Engineer: What is the target, and where does the antibody sit?

Analyst: It is a bacterial protein containing a pyridoxamine 5'-phosphate oxidase N-terminal domain. The site spans helices, strands and loops, mixing aromatic side chains with lysines and arginines.

Engineer: The target sequence is: MADIPAGFLDLLTQKKAFASLATIQPDGSPQVTPVWFDYTNGVIRVNTAKGRVKARNLSKGAKVALSIMDPDNAYRYIQIRGTVTNETVDGADAHIDSLAKKYIGQDTYPWRGPNETRVMYEITPSATHTMG

Our starting antibody Fv is: VH: QVQLQQSGPRLVRPSQTLSLTCAISGDSVKKDSIYDSWIRQSPSRGLEWLGRTTYSDNRYDDYAVSVKSRITVNPDTSRNQFTLQLNSVTPEDTALYYCARGPNTKKSKGMELDYWGQGTLVTVSS VL: QSALTQPASVSGSPGQSITISCTGTSSDDDDESLFSWYQQHPDKAPKVLLYERLDDLSGVSSRFSGSKSGNTASLTISGLQAEDQADYHCSSMFLGITQVFGGGTKLTVL

Co-folded model of the target and the binder:
Amino acid sequence: MADIPAGFLDLLTQKKAFASLATIQPDGSPQVTPVWFDYTNGVIRVNTAKGRVKARNLSKGAKVALSIMDPDNAYRYIQIRGTVTNETVDGADAHIDSLAKKYIGQDTYPWRGPNETRVMYEITPSATHTMG
Amino acid sequence: QVQLQQSGPRLVRPSQTLSLTCAISGDSVKKDSIYDSWIRQSPSRGLEWLGRTTYSDNRYDDYAVSVKSRITVNPDTSRNQFTLQLNSVTPEDTALYYCARGPNTKKSKGMELDYWGQGTLVTVSS
Amino acid sequence: QSALTQPASVSGSPGQSITISCTGTSSDDDDESLFSWYQQHPDKAPKVLLYERLDDLSGVSSRFSGSKSGNTASLTISGLQAEDQADYHCSSMFLGITQVFGGGTKLTVL
């Protein structure tokens, strides 16, 4: 478990930064997409619905990487390598609501589909690298 | 009932700043979790989202990449309105400008563009 | 420049059902985008018809329905009426923030 350098913690906790999340597909090829995230108690949390490509790639034990660029300075970023250490539906609805508040200022996530199941994934950092 | 009333100039010279105002009645510009947005429309480009401001615990401002270097959307709490400021205009900025607001809080459903102003036709010409 | 492709025009007769397509670059396997549809009569502001996955909006007829398959969203108007003659715009919102509109579709009711 790697600590986030204090000088870069603002990118995870204060700024409205997106994470470019890299995952490995079953055939070994990579996928990278921008996602909403938060950081609490030493872990990065992301949220998606069951049946999405990210959900299939984020099973417990999966190795992942994130790039989090400063939205105000394209030459400042943190790279995080980590492992998915938890996958749960418990609290996942509250979590996606909290992300909607962080990123779009809405008290609840407005785009829930009928019969959709939200899943929260916890990613424990193992290494970090910084620039800027 | 929420209504948006637009005002501003119809003619602006190239290199000047375009300023438009959207007055809100029936609601407060400072209301939490509400977007106040500007959209423009031209025959060549159709509808074009320009940007928005959102009141919450912290203000959220988001702008289209195409105008990001020239645009500001500001609330004016003293007059219960919000404004568009677009700097260094060219004839390519000639368009029908709309303000918009949402979501509709009485329904608890909806999105950024639930309410629209009447439109303001702005010509940028020498 | 629009990343969303709509037909320039469609037509139908009263009582028919018609569908207007909107094709983008993202797929329905994507949390990061969401389609919406707007109606615009001549000399009027656009009016929102529906948002993907949201309940029907106040004042919008149940004759309008939306669907999505792959990277194509569809607006279906059933029981076509003369007052449905208008321009129809699709929109996609990326990461809950950036909106992109299609080029618009003129519906003519014959």
């Amino acid at each position: 478990m790697a600590d986030i350098p204090a000088g870069f913690l603002d990118l995870l906790t204060q700024k409205k930064a997106f994470a470019s999340l890299a995952t490995i597909q079953p055939d070994g090829s990579p996928q990278v997409t921008p996602v909403w995230f938060d950081y609490t108690n030493g872990v990065i949390r992301v949220n998606t619905a069951k049946g999405r490509v990210k959900a299939r790639n984020l099973s417990k034990g999966a190795k992942v990487a994130l790039s989090i660029m400063d939205p105000d300075n394209a030459y400042r970023y943190i790279q995080i390598r980590g492992t998915v250490t938890n996958e749960t539906v418990d609290g996942a609805d509250a979590h996606i609501d909290s992300l909607a508040k962080k990123y779009i200022g809405q008290d609840t996530y407005p785009w829930r589909g009928p019969n959709e199941t939200r899943v929260m994934y916890e990613i424990t950092p193992s290494a970090t690298h910084t620039m800027g | 009932q929420v209504q948006l009333q637009q005002s501003g100039p119809r003619l602006v010279r190239p290199s000047q700043t375009l300023s438009l105002t959207c007055a809100i009645s029936g609601d407060s510009v400072k209301k939490d979790s509400i977007y106040d947005s500007w959209i423009r429309q031209s025959p060549s480009r159709g509808l074009e989202w320009l940007g928005r401001t959102t009141y919450s615990d912290n203000r959220y401002d988001d702008y289209a990449v195409s105008v990001k270097s020239r645009i500001t959307v500001n609330p004016d709490t003293s007059r219960n309105q919000f404004t568009l400021q677009l700097n260094s205009v060219t004839p390519e900025d000639t368009a029908l400008y709309y303000c918009a607001r949402g979501p509709n809080t009485k329904k608890s459903k909806g999105m950024e563009l639930d309410y629209w102003g009447q439109g303001t036709l702005v010509t940028v010409s020498s | 420049q629009s990343a969303l492709t709509q037909p320039a025009s469609v037509s139908g007769s009263p009582g028919q059902s018609i569908t207007i397509s909107c094709t983008g670059t993202s797929s329905d396997d994507d949390d990061e985008s969401l389609f919406s549809w707007y109606q615009q009569h001549p000399d009027k502001a656009p009016k929102v018809l529906l948002y993907e996955r949201l309940d029907d909006l106040s004042g919008v007829s149940s004759r309008f329905s939306g669907s999505k398959s792959g990277n194509t969203a569809s607006l279906t108007i059933s029981g076509l009426q003369a007052e449905d003659q208008a321009d129809y715009h699709c929109s996609s919102m990326f990461l809950g923030i950036t909106q992109v509109f299609g080029g618009g579709t003129k519906l003519t009711v014959l």

Analyst: HC and LC mark its heavy and light chains, each numbered sequentially rather than by an antibody scheme. All structures and outcomes here are computed predictions about the interface, not measurements.

Engineer: What does phenylalanine in place of HC Tyr35, in CDR-H1, do?

Analyst: It is predicted to bind better and becomes the incumbent, the design that edits now build on. Tyrosine hydrogen-bonds to the backbone of target Ile104, whereas phenylalanine rests against target Ile104 and Gln106. Nearby, HC Ser33 switches its hydrogen bond from target Gln106 to the Asp107 backbone. The ring may settle more comfortably without its hydroxyl.

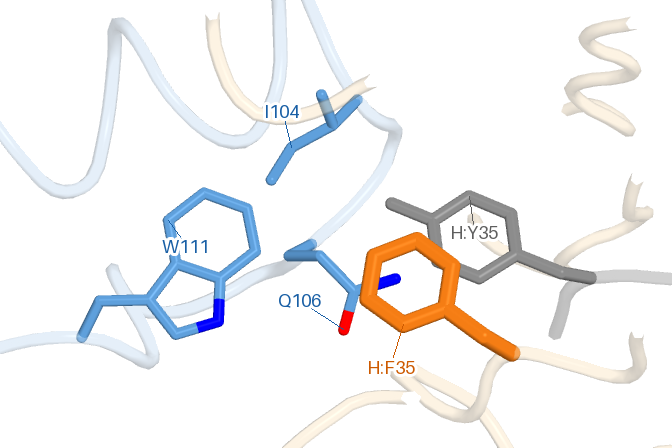
Phenylalanine (orange) in place of HC Tyr35 (gray), with target Ile104, Gln106 and Trp111 (blue). Dashes in these pictures mark polar contacts in a single prediction; some don't hold up in repeat predictions, and the text doesn't count them.

Engineer: And phenylalanine in place of LC Gly96, in CDR-L3?

Analyst: That mutant underperforms in silico and is dropped. Glycine only grazes the target, while the ring lies against target Trp36, Tyr109 and Trp111. However, neighbouring LC Leu95 loses its backbone hydrogen bond to target Trp36, which may outweigh the added packing.

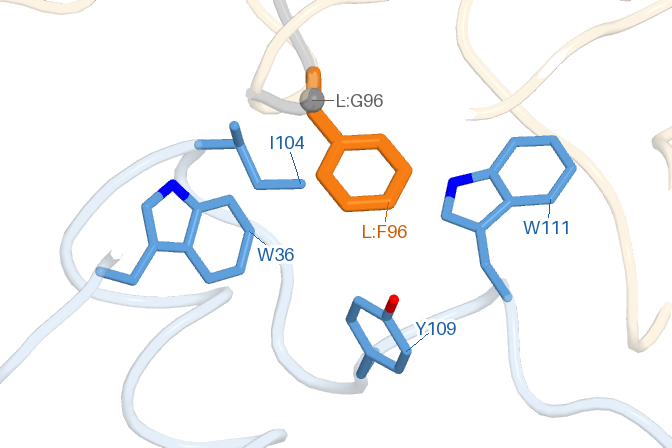
Phenylalanine in place of LC Gly96, with target Trp36, Tyr109 and Trp111.

Engineer: What about tryptophan in place of HC Phe35, glutamine in place of LC Leu95 and isoleucine in place of LC Gly96?

Analyst: They are predicted to destabilize the complex greatly, so the incumbent stays. The antibody shifts, and the new tryptophan keeps target Ile104 but not Gln106. Glutamine gives up leucine's hydrophobic partners, target Phe18 and Pro34, which the isoleucine takes over. A polar side chain probably suits that patch poorly, though the edits' effects cannot be separated.

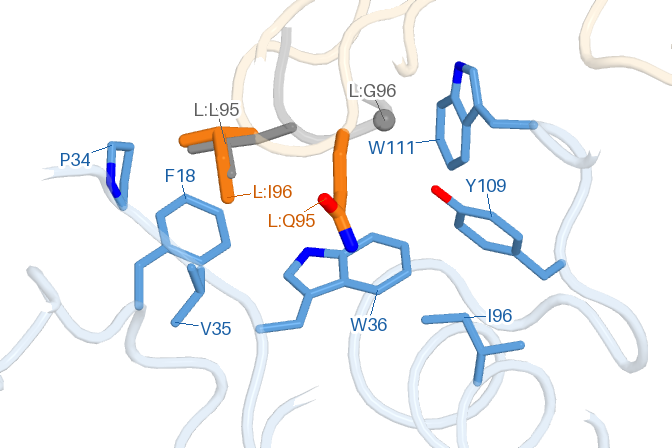
Glutamine and isoleucine in place of LC Leu95 and Gly96, with target Phe18, Pro34 and Trp36.

Engineer: Take phenylalanine in place of HC Tyr60, with glycines in place of LC Arg53 and Phe94.

Analyst: This is far less likely to bind, by the model, and is discarded. It has no reliable placement on the target. In the incumbent, HC Tyr60 in CDR-H2 hydrogen-bonds to the backbone of target Lys101, and LC Phe94 touches target Pro34. Losing these contacts while loosening two loops could be responsible.

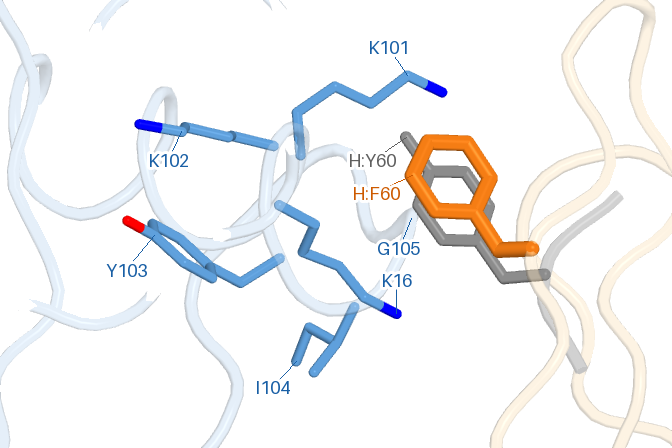
Phenylalanine in place of HC Tyr60, with target Lys101, Tyr103 and Gly105.

Engineer: How does phenylalanine in place of HC Met111, in CDR-H3, fare?

Analyst: It is predicted to bind far worse, so methionine stays. Methionine leans on target Trp111, while the mutant yields no trustworthy bound structure. Perhaps a flexible side chain fits where a rigid ring cannot.

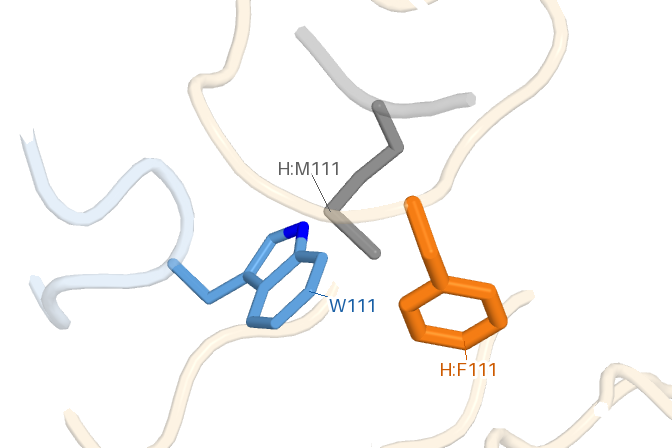
Phenylalanine in place of HC Met111, overlaid on the incumbent's pose, with target Trp111.

Engineer: And proline in place of LC Leu95?

Analyst: It is predicted to destabilize the complex and is not kept. Leucine covers target Phe18 and Pro34 and makes a backbone hydrogen bond to Trp36. Proline trades all that for contact with target Trp111, and LC Asp31 loses its salt bridge to target Arg52. Proline's constrained backbone, which lacks an amide hydrogen, probably reshapes the loop.

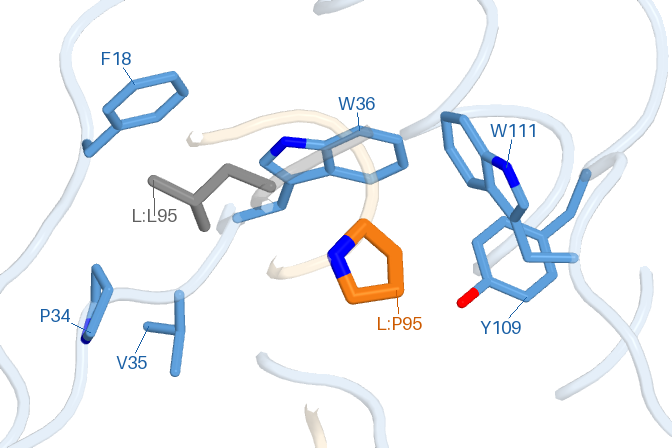
Proline in place of LC Leu95, with target Phe18, Pro34, Trp36 and Trp111.

Engineer: What of glutamine in place of HC Asp57, asparagine in place of LC Glu32 and glutamate in place of LC Arg53?

Analyst: The trio underperforms in silico, leaving the incumbent unchanged. LC Glu32 in CDR-L1 hydrogen-bonds to target Tyr109, which asparagine merely brushes. That loss may outweigh removing the positive LC Arg53 from beside target Arg52. HC position 57 makes no lasting contact either way.

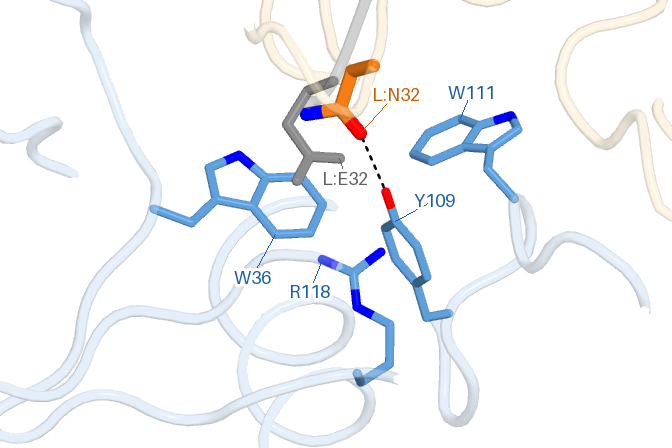
Asparagine in place of LC Glu32, with target Trp36, Tyr109 and Trp111.

Engineer: Consider serines in place of HC Asp32 and Asp57, with proline in place of HC Lys109.

Analyst: This mutant outperforms in silico and becomes the incumbent. HC Ser32 removes a negative charge beside target Asp107, and HC Ser57 just reaches target Lys101. The proline, in CDR-H3, gives up lysine's hydrogen bond to the backbone of target Arg112. Reduced repulsion or a stiffer loop could help, but no edit can be credited alone.

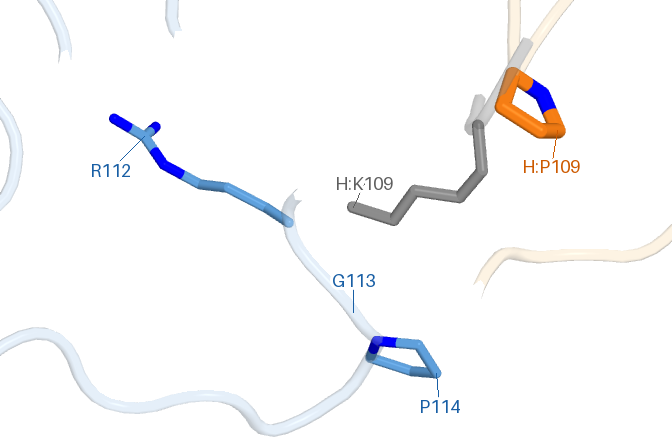
Proline in place of HC Lys109, with target Arg112, Gly113 and Pro114.

Engineer: On this background, what does proline in place of LC Leu95 do?

Analyst: Predicted binding is far worse, so leucine stays. Again, contacts with target Phe18, Pro34 and Trp36 give way to packing against Trp111. LC Ile97 picks up target Pro34, apparently without making up the loss.

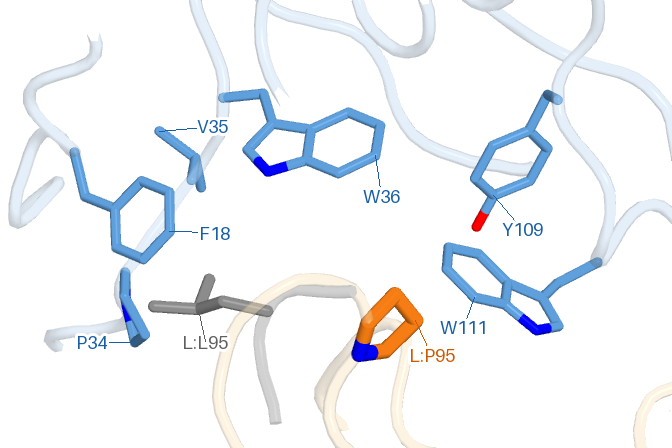
Proline in place of LC Leu95, with target Phe18, Pro34, Trp36 and Trp111.

Engineer: Suppose that proline comes with glycine in place of LC Phe94 and phenylalanine in place of LC Gly96?

Analyst: The combination underperforms badly in silico and is set aside. The new ring takes over target Phe18 and Pro34, while the proline meets target Trp36 and Trp111. The antibody moves, and HC Ser33 loses its hydrogen bonds to target Asp107. Remodelling CDR-L3 thus seems to disturb the other chain too.

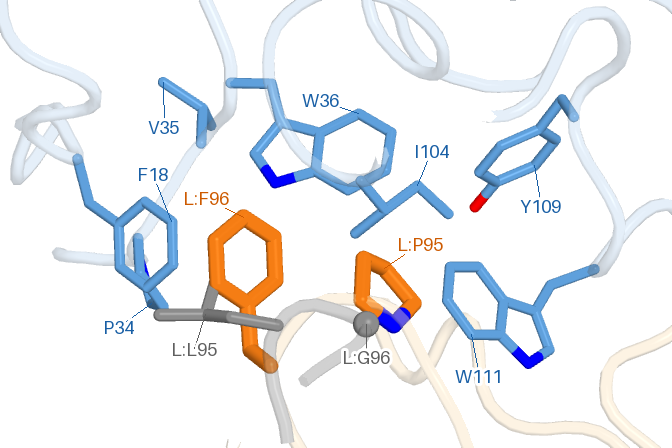
Proline and phenylalanine in place of LC Leu95 and Gly96, with target Phe18, Pro34 and Trp36.

Engineer: How about phenylalanine in place of LC Glu32?

Analyst: By the model, it is much less likely to bind, so glutamate remains. In this incumbent, glutamate lies against target Trp36 and Trp111. Phenylalanine finds no consistent partner, and LC Leu54 loses target Trp111. Aromatic neighbours evidently do not guarantee a place for another ring.

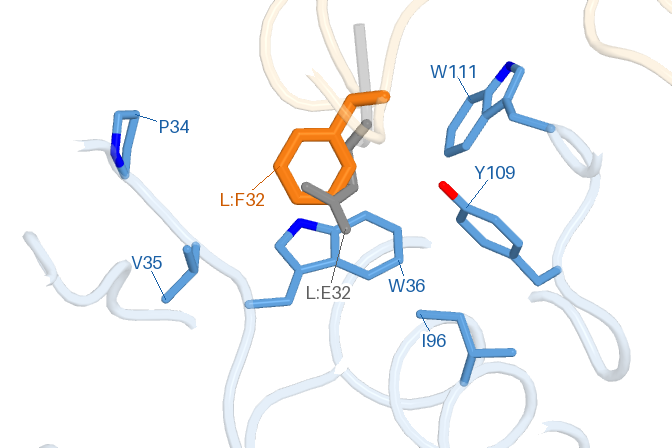
Phenylalanine in place of LC Glu32, with target Trp36, Tyr109 and Trp111.

Engineer: And serine in place of HC Asn104, proline in place of LC Ser33 and phenylalanine in place of LC Gly96?

Analyst: Together they are predicted to bind far worse, and none is kept. No dependable bound arrangement emerges. The original residues touch the target little or not at all, so their contacts don't explain it.

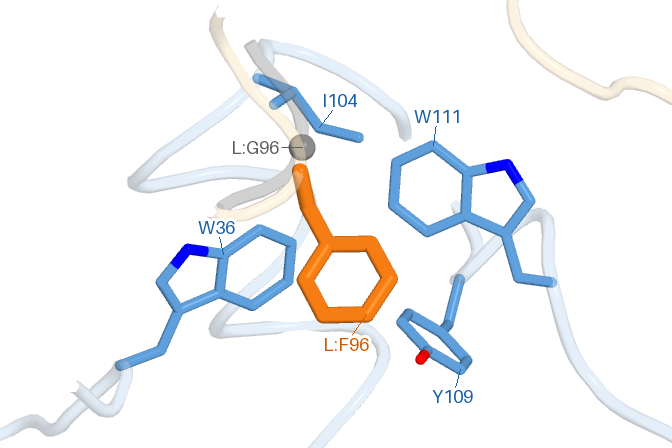
Phenylalanine in place of LC Gly96, with target Trp36, Ile104 and Trp111.

Engineer: What happens with phenylalanine in place of HC Met111, glycine in place of LC Phe94 and proline in place of LC Leu95?

Analyst: Severe destabilization is predicted, and the incumbent stands. The mutant cannot be positioned with confidence. The original residues contact target Trp111, Pro34 and Phe18, so both chains plausibly lose hydrophobic footholds at once.

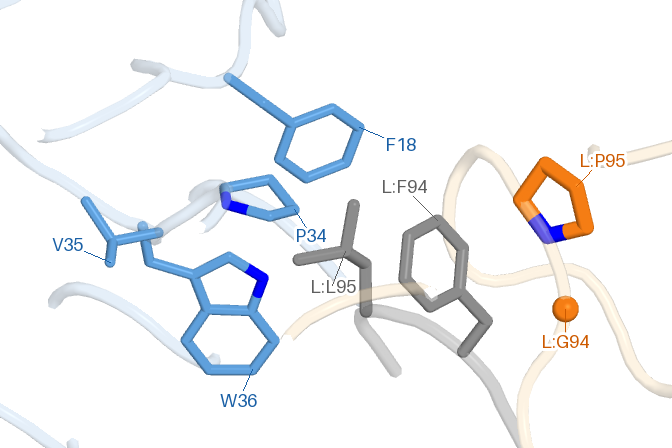
Glycine and proline in place of LC Phe94 and Leu95, overlaid on the incumbent's pose, with target Phe18, Pro34 and Trp36.

Engineer: What about phenylalanine in place of LC Gly96 alone, on this incumbent?

Analyst: It is predicted to bind worse, so glycine stays. The ring again reaches target Trp36, Tyr109 and Trp111, this time with nothing lost elsewhere. The hydrogen bond lost earlier therefore cannot explain both results. The loop may need glycine's backbone freedom.

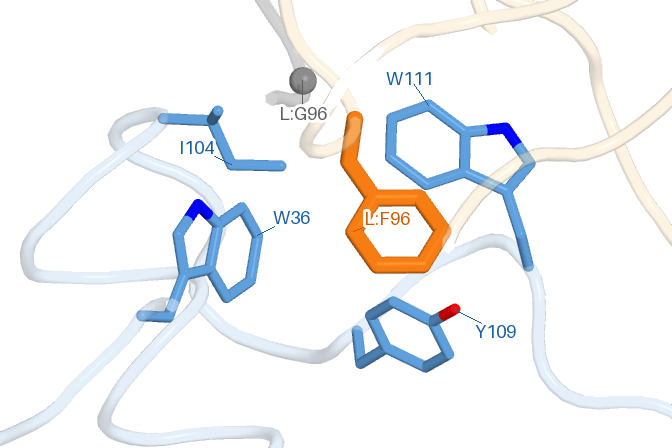
Phenylalanine in place of LC Gly96, with target Trp36, Tyr109 and Trp111.

Engineer: Which design is best overall?

Analyst: The incumbent, with phenylalanine in place of HC Tyr35, serines in place of HC Asp32 and Asp57, and proline in place of HC Lys109. It is predicted to bind far better than the start, with moderate confidence in the interface.

Its sequence is: VH: QVQLQQSGPRLVRPSQTLSLTCAISGDSVKKSSIFDSWIRQSPSRGLEWLGRTTYSSNRYDDYAVSVKSRITVNPDTSRNQFTLQLNSVTPEDTALYYCARGPNTKKSPGMELDYWGQGTLVTVSS VL: QSALTQPASVSGSPGQSITISCTGTSSDDDDESLFSWYQQHPDKAPKVLLYERLDDLSGVSSRFSGSKSGNTASLTISGLQAEDQADYHCSSMFLGITQVFGGGTKLTVL

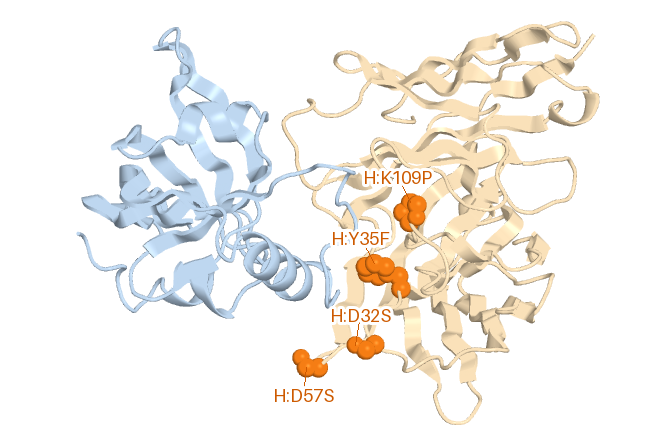
The whole complex, with the target pale blue, the antibody pale orange and the changed side chains as orange spheres.

Engineer: So what does this target want from a binder?

Analyst: The predictions favor closely fitted hydrophobic contacts: phenylalanine at HC 35 against target Ile104, flexible methionine at HC 111 against target Trp111, and leucine at LC 95 over target Phe18 and Pro34, flanked by LC Phe94 and Gly96.

Around these, they favor acids facing the target's bases, with LC Asp31 at target Arg52 and Arg118, and HC Asp62 at target Lys16. HC Ser33 and Tyr60 supply hydrogen bonds, and a neutral residue may be preferable beside target Asp107. They argue against proline at LC 95 and phenylalanine at LC 32, LC 96 or HC 111, even where the ring adds contacts.